# Shaping a nanobody against the copper chaperone CopZ

The target, CopZ from Sulfobacillus: MLTYDLKITGMHCVDCAHKVEAALQAVPGVTAAHVHYLKRRAQVTVENPTIVVDHLRQAVQAAGYDATPG

The starting nanobody: QVQLQESGGGLVQPGGSLRLSCAASGSIGFSHHMGWYRQAPGKQREPVAISTRDGIAAYAEPVKGRFTISRDNAQNKVYLQMNSLKPEDTAVYYCWLFDPGTKKSSWGQGTQVTVSS

Here is the predicted structure of the unmutated complex.
């Protein structure tokens, strides 16, 4: 299993971090997702990296935020 | 047709460092993931570190904090800086390239890393 470390932009409160976390947890193939509000980071654990990568950013964007390298 | 050539493997003492390099050549798109897998004797090949096409890094838990992946998109190279090496890191390390458009993986021939006193 691999863990991605994403930079999350657009979060202005802890409720925003919970929304991003829930959106990431809902992506098929994600086994765990944790959002660190103060660090502006999400850690997302997956079993198969080839299936999930483009869906992670799309899920964050659909929730109203963005994920970038960083 | 993509060809991957690894270098930088070798024998190192526990606590030592190595830097693996992989050069990709052939018909390479600019929108691909690159990374490193490893296979220890008697075990299945497992992912170690991946750099997405957008530059997002992912690491397997046993190497997190010790290994750093980086890439040079201009030269189509990916690197693995391996610090604080342990005997458990002993394996053949394979360069990996994935094209999300075709969903095809390409593999190098592998480079041996041995961590032993």
């Amino acid at each position: 299993m691999l863990t991605y470390d994403l930079k999350i932009t657009g979060m202005h409160c802890v409720d925003c971090a919970h929304k991003v976390e829930a959106a990431l947890q809902a992506v098929p193939g994600v086994t765990a997702a944790h959002v660190h509000y103060l660090k502006r980071r999400a850690q997302v654990t997956v079993e198969n990296p080839t299936i999930v990568v483009d869906h992670l950013r799309q899920a964050v964007q659909a929730a109203g935020y963005d994920a970038t390298p960083g | 047709q993509v060809q991957l050539q690894e270098s930088g493997g070798g024998l190192v003492q526990p606590g030592g460092s190595l830097r693996l390099s992989c050069a990709a050549s052939g018909s390479i798109g600019f929108s691909h993931h690159m990374g490193w897998y490893r296979q220890a004797p008697g075990k299945q090949r497992e992912p170690v570190a991946i750099s997405t096409r957008d530059g997002i890094a992912a690491y397997a838990e046993p190497v997190k904090g010790r290994f750093t992946i980086s890439r040079d998109n201009a030269q189509n190279k990916v690197y693995l800086q391996m610090n604080s090496l342990k005997p458990e890191d002993t394996a053949v390390y394979y360069c990996w390239l994935f094209d999300p458009g075709t969903k095809k993986s390409s593999w190098g021939q592998g480079t041996q890393v041995t961590v032993s006193s």

Numbering runs sequentially along each chain, without an antibody scheme. All structures and binding effects here are inferred by computation, not observed.

The site on CopZ combines strand residues (L2 through L6, and T68), loop residues (P49, T50, P69) and helix residues (V53, R57). The nanobody's CDR2 lies along the first strand, backbone to backbone, and reaches across to the helix. Framework P47 rests on target L2, while CDR3 residues W96 and F98 meet target T50. Every mutation is in the nanobody, and each candidate is compared with the working design, the best so far.

## CDR2 along the target's first strand

What is the verdict on T52L, A58T and Y59L together? Predicted to be severely detrimental. Originally, T52 sits against target V53, A58 against target L2 and Y4, and Y59 forms a backbone hydrogen bond with target T3. The candidate has no reliable bound structure. Extra bulk at 52 or 58 may crowd the interface, but we cannot separate the mutations. We keep the starting design.

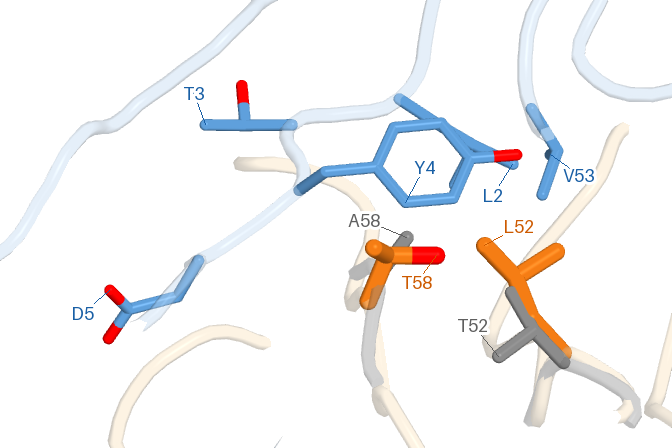
A58T and T52L laid onto the earlier pose near target L2, Y4 and V53, with old side chains gray, new ones orange and target residues blue. Here and below, any dashes link polar atoms that lie close in one sampled model; the text follows the consensus of the predictions, so the two can differ.

Will CopZ be bound less tightly after T52I and A57G? Yes, far less tightly, by prediction. Isoleucine replaces the small, polar threonine beside target V53. Glycine can in principle keep A57's backbone hydrogen bond to target D5, but its flexibility may loosen the strand. No dependable pose emerges to check either idea, and neither mutation is kept.

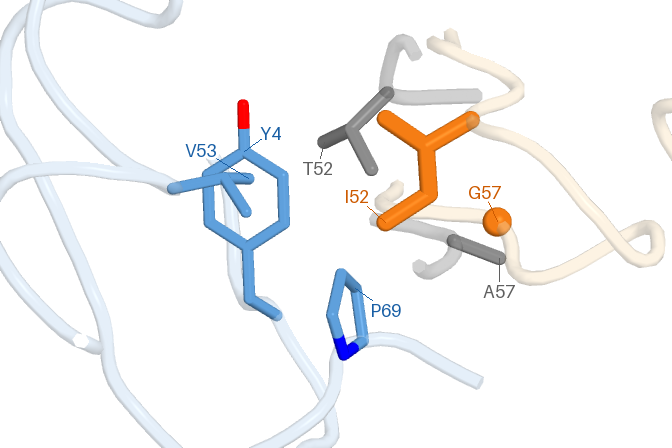
T52I and A57G, with target Y4, V53 and P69.

True or false: the A57T, Y59R candidate binds less tightly than the working design? False; it is predicted to bind more tightly. The backbone hydrogen bonds to target D5 and T3 survive the change of side chains, and binder I50 and I56 both gain contact with target Y4. Threonine favors an extended backbone, which may help seat the strand, although either mutation could be responsible. Both carry forward.

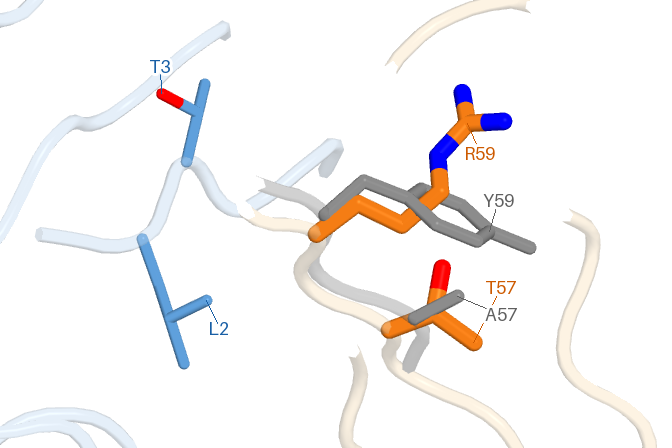
A57T and Y59R, with target L2 and T3.

How would you classify I50F, G55T and T57K together: affinity-enhancing, affinity-reducing or neutral? Strongly affinity-reducing, as computed. I50 fits against target L2, Y4 and P49, where phenylalanine may be too large. G55 only grazes target P69, but glycine may ease the CDR2 turn, and lysine at 57 may support the pairing with target D5 less well. Without a credible pose, these remain guesses. The working design stands.

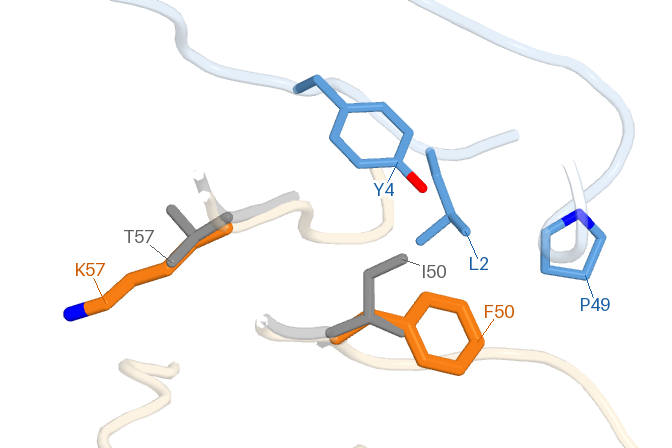
I50F and T57K, with target L2, Y4 and P49.

## Between the strands and the helix

Tighter or looser binding after I56F? Tighter, the prediction says. Isoleucine already touches target Y4, L6, T68 and P69; phenylalanine keeps these and also reaches V53, R57 and A67. The larger ring appears to fill a mostly hydrophobic hollow between strands and helix.

The neighbors adjust. Binder T52 gains contact with target Y4 as binder I50 loses it, and binder H33 eases away from target V53. Binder D54 loses its salt bridge to target R57 and ends up near the like-charged target D54. The better filling seems to outweigh these costs, and F56 joins the working design.

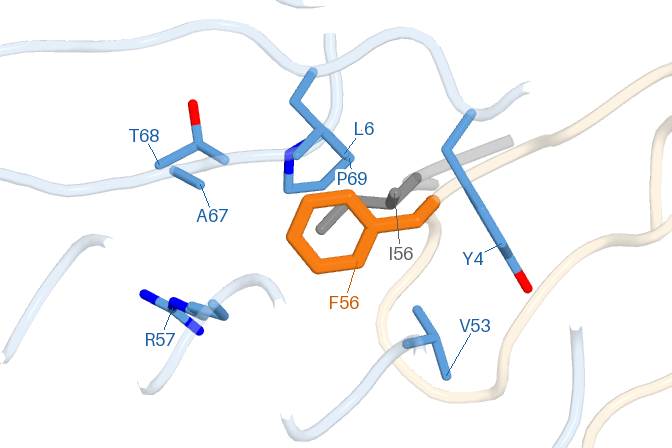
I56F, with target Y4, L6, V53, R57, A67, T68 and P69.

Is the I50L, T57F, F98S candidate an upgrade or a downgrade? A predicted downgrade. Leucine at 50 keeps target L2 but lets go of P49, and serine at 98 gives up the ring's contact with target T50. Phenylalanine at 57 offers little in return: it merely brushes target T3, Y4 and D5, as the threonine does by now. Lost packing is the likely cause, and we keep none of these.

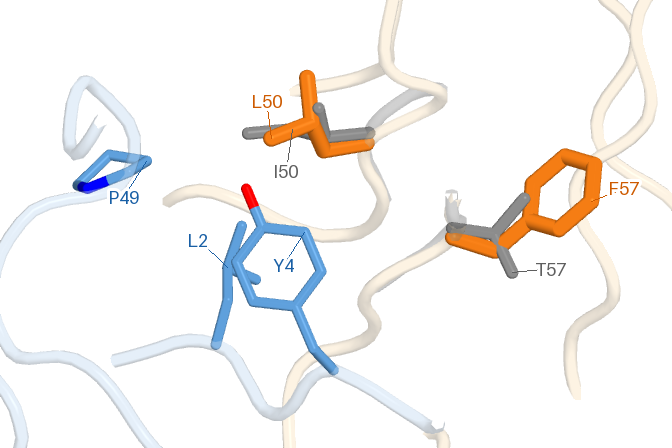
I50L and T57F, with target L2, Y4 and P49.

Your verdict on G55V, F56Y and A58T? Highly detrimental in the prediction, with no trustworthy bound arrangement. Valine restricts the turn near target P69, tyrosine brings a hydroxyl to the hollow around target L6 and V53, and threonine adds a branch against target L2 and Y4. Any of these could hurt. The working design is unchanged.

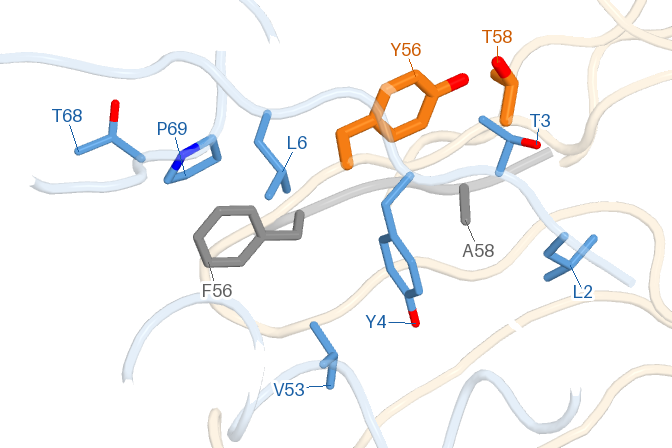
F56Y and A58T laid onto the earlier pose, near target L2, Y4, L6 and V53.

## The rim around the target's P49 and T50

Will the target be held less tightly after D54K, W96S and F98R? Yes, less tightly, as modelled. Reversing the charge at binder 54 exchanges one like-charged neighbor, target D54, for another, target R57. Arginine at 98 still lies against target T50, but serine at 96 loses tryptophan's contact there. A lost contact with no clear electrostatic relief plausibly explains the result, and the candidate is dropped.

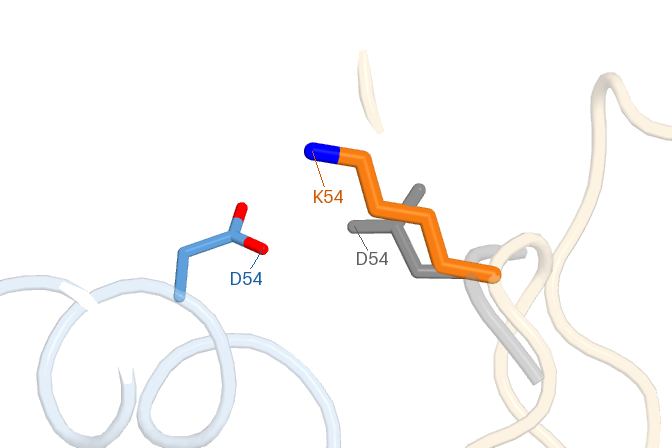
Binder mutation D54K, with the target's own D54.

True or false: S31N, H33I and K104R together weaken binding? False; computed binding is tighter. Positions 31 and 104 have no lasting contact with CopZ before or after, and the light touch at 33 shifts from target T50 to P49. Binder W96 gains packing against target P49, while binder T52 loses target Y4. The rim may fit better, but these small shifts do not clearly explain the gain. All three mutations carry forward.

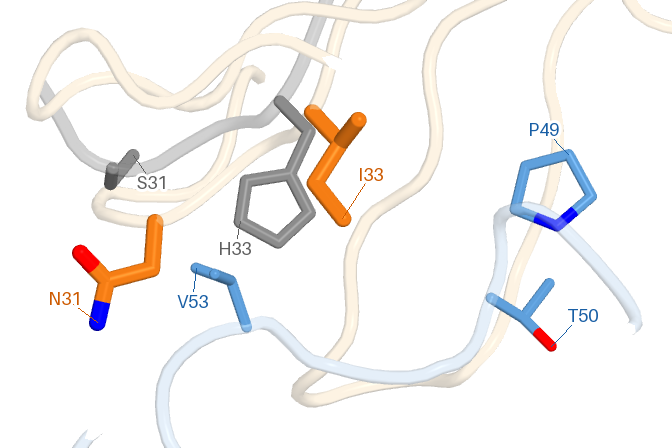
H33I and S31N, with target P49, T50 and V53.

## The CDR2 core and the CDR3 edge

Would you class F56Y, A58V and P100A together as enhancing, reducing or neutral for affinity? Sharply reducing, by prediction, and no reliable complex emerges. P100 only skims target V52, so suspicion falls more on the hydroxyl added in F56's hollow and the branch added against target L2 and Y4. Both candidates with F56Y so far also enlarge A58, so we cannot blame tyrosine alone. We retain the working design.

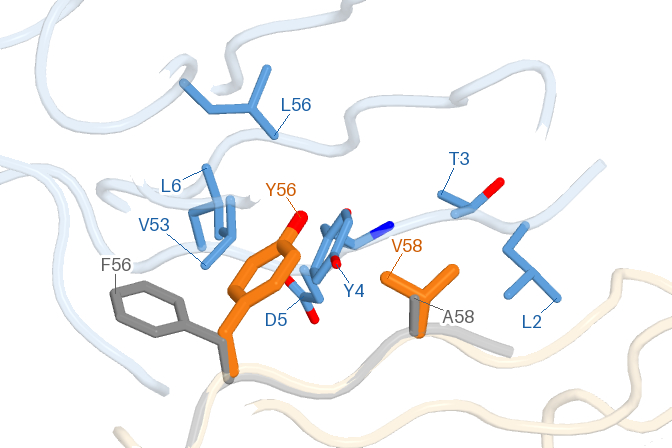
F56Y and A58V laid onto the earlier pose, near target L2, Y4, L6 and V53.

Tighter or looser after H32N, P100V and K103R? Predicted to be tighter. Position 32 still makes no steady contact, valine at 100 grazes target V52 as proline did, and arginine at 103 just reaches target T50. Binder A58 also gains contact with target T3. An indirect effect on loop shape is possible, though the contacts single out no cause. This becomes the working design.

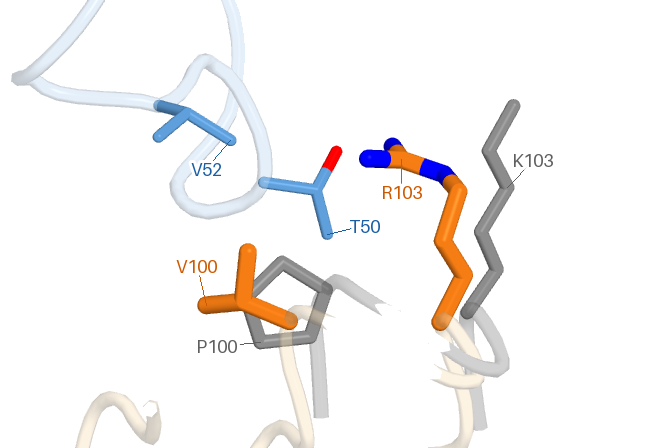
P100V and K103R, with target T50 and V52.

## The paired strands and their flanks

Is A58W an upgrade or a downgrade for binding? A large downgrade, as computed. Alanine's methyl group fits against target L2, T3 and Y4, right beside the backbone pairing, and with tryptophan no convincing pose is found. This time the mutation stands alone, so the loss belongs to position 58. Most likely, the bulky ring keeps the strands apart. Alanine stays.

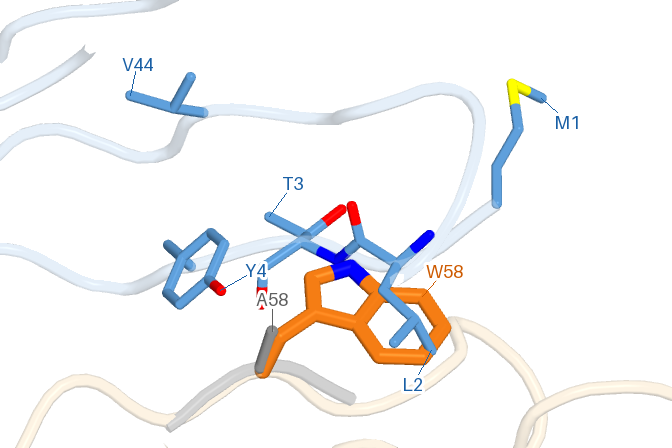
A58W laid onto the earlier pose, with target M1, L2, T3, Y4 and V44.

What verdict do D54S, R59H and W96N receive? Very detrimental to predicted binding, with the pose left uncertain. Binder D54 now has only a glancing contact with target P69, and histidine could in principle keep R59's backbone bond to target T3. Small, polar asparagine, however, is a poor substitute for tryptophan against target P49 and T50. That is a plausible but unisolated cause, and we discard all three.

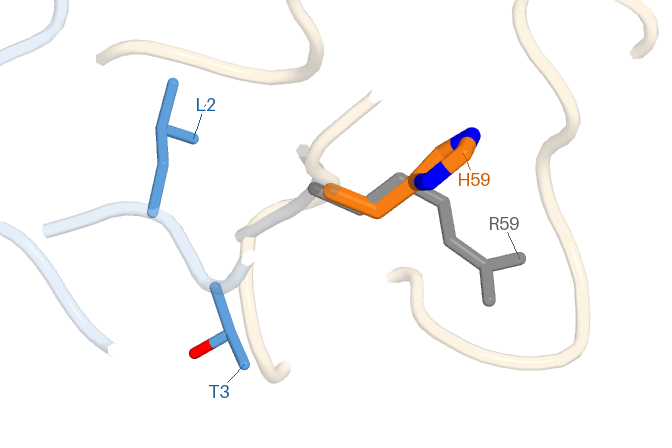
R59H laid onto the earlier pose, with target L2 and T3.

Will CopZ be bound less tightly after T57Y, R59P and F98L? Yes, much weaker binding is expected. Proline has no backbone NH and fits strands poorly, so it may disrupt the pairing of position 59 with target T3. Leucine also removes the ring lying on target T50, and tyrosine adds bulk beside the first strand. No firm pose tells us which matters most. The working design holds.

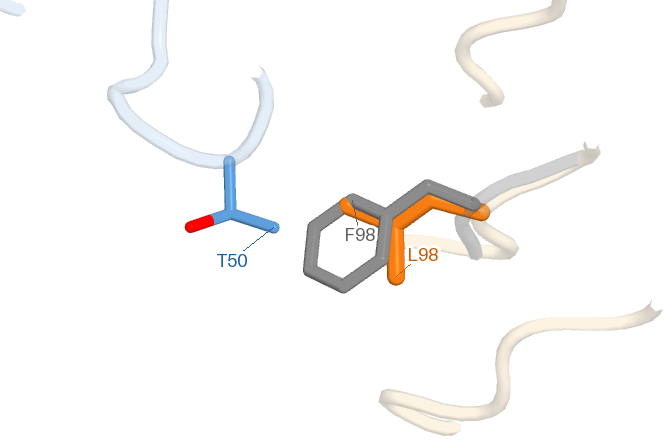
F98L laid onto the earlier pose, with target T50.

True or false: the A58F, W96Y, R103Y candidate binds less tightly? True, and by a wide predicted margin, without a settled pose. Phenylalanine puts a ring where alanine meets target L2, T3 and Y4, recalling A58W. Changing W96 against target P49 and T50 may add to the damage, as may changing R103 at the fringe of that loop. Nothing carries forward.

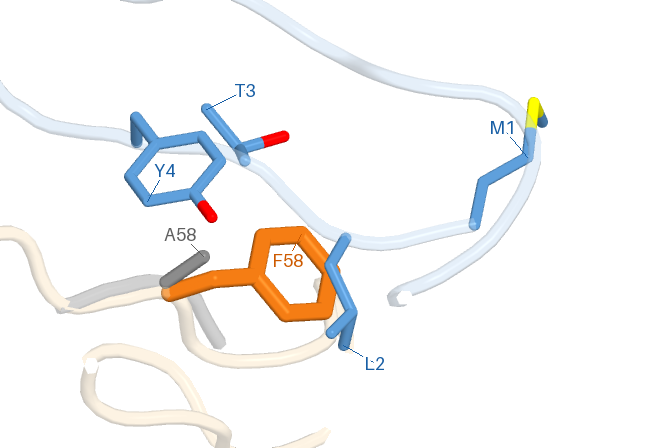
A58F laid onto the earlier pose, with target M1, L2, T3 and Y4.

Where do I50L, T52I and F56G together belong: affinity-enhancing, affinity-reducing or neutral? Heavily affinity-reducing, in the model. Glycine removes the whole side chain that spans target Y4, L6, V53 and A67 through P69, presumably emptying the hollow. I50L, by target L2 and P49, and T52I, by target V53, have each appeared in a losing candidate, so they may contribute. No dependable complex results, and we set this one aside.

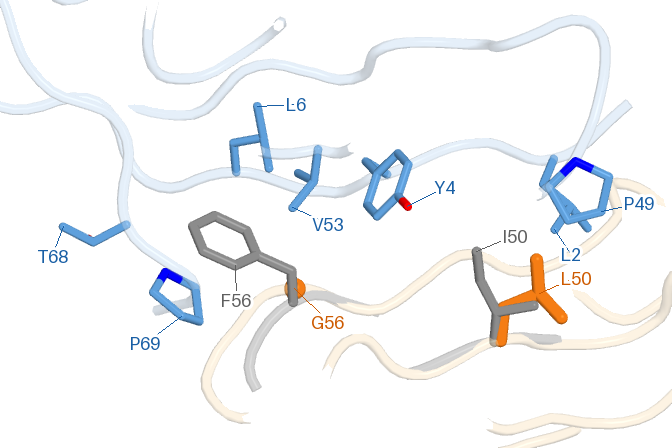
F56G and I50L laid onto the earlier pose, near target L2, Y4, L6, P49 and V53.

Tighter or looser binding after I50N and A58N? Far looser, by prediction, and the binding position is unresolved. I50 covers target L2 and P49, while A58 meets target L2, T3 and Y4. Asparagines here would probably have to shed water against a largely nonpolar surface, and the one at 58 also adds bulk. Neither is kept.

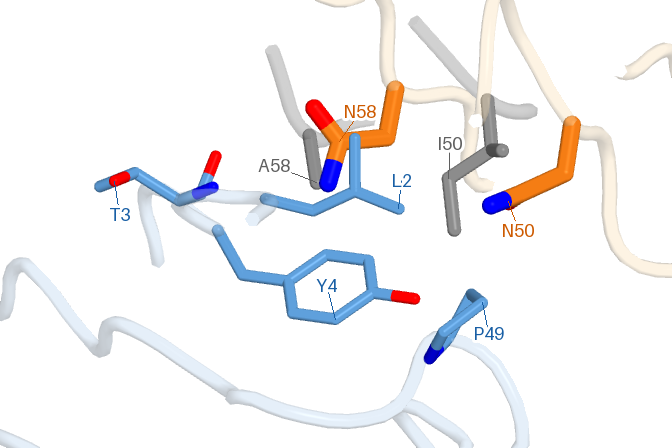
A58N and I50N, with target L2, T3, Y4 and P49.

## The whole interface

The best design carries S31N, H32N, H33I, I56F, A57T, Y59R, P100V, K103R and K104R, and is predicted to bind far better than the starting nanobody.

Its sequence: QVQLQESGGGLVQPGGSLRLSCAASGSIGFNNIMGWYRQAPGKQREPVAISTRDGFTARAEPVKGRFTISRDNAQNKVYLQMNSLKPEDTAVYYCWLFDVGTRRSSWGQGTQVTVSS

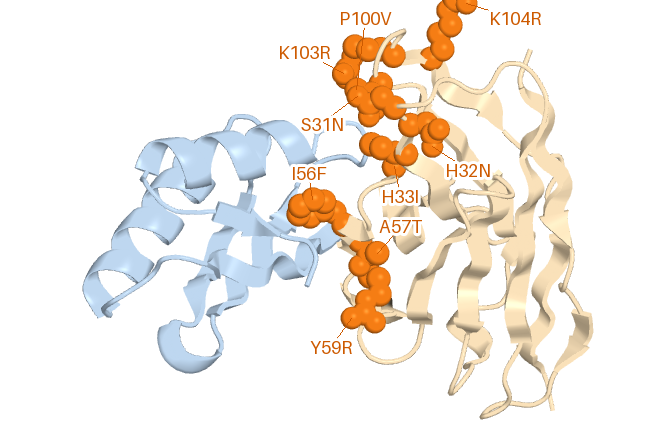
The final complex, with CopZ pale blue, the nanobody pale orange and side chains that differ from the start as orange spheres.

So what does CopZ want from a binder? The predictions favor phenylalanine at binder 56, filling the hollow lined by target Y4, L6, V53 and A67 through P69; this is the only gain traced to a single mutation. They favor little alanine at 58, since every candidate with something larger there fares far worse. At 59, they favor a residue whose backbone can pair with target T3, as both tyrosine and arginine do.

Around that core, the favored design covers target L2 and P49 with nonpolar P47 and I50, adds framework Y37 against target P49, and keeps compact T52 against target V53. Aromatic W96 and F98 lie on the target's T50 loop. The starting salt bridge to target R57 appears dispensable, and peripheral CDR1 and CDR3 mutations can help in groups, for reasons that remain unclear.

The predictions argue most directly against bulk at binder 58. With less certainty, because the mutations come in combinations, they also disfavor glycine or tyrosine at 56, proline at 59, replacing I50, T52 or G55, and small polar side chains at 96 or 98.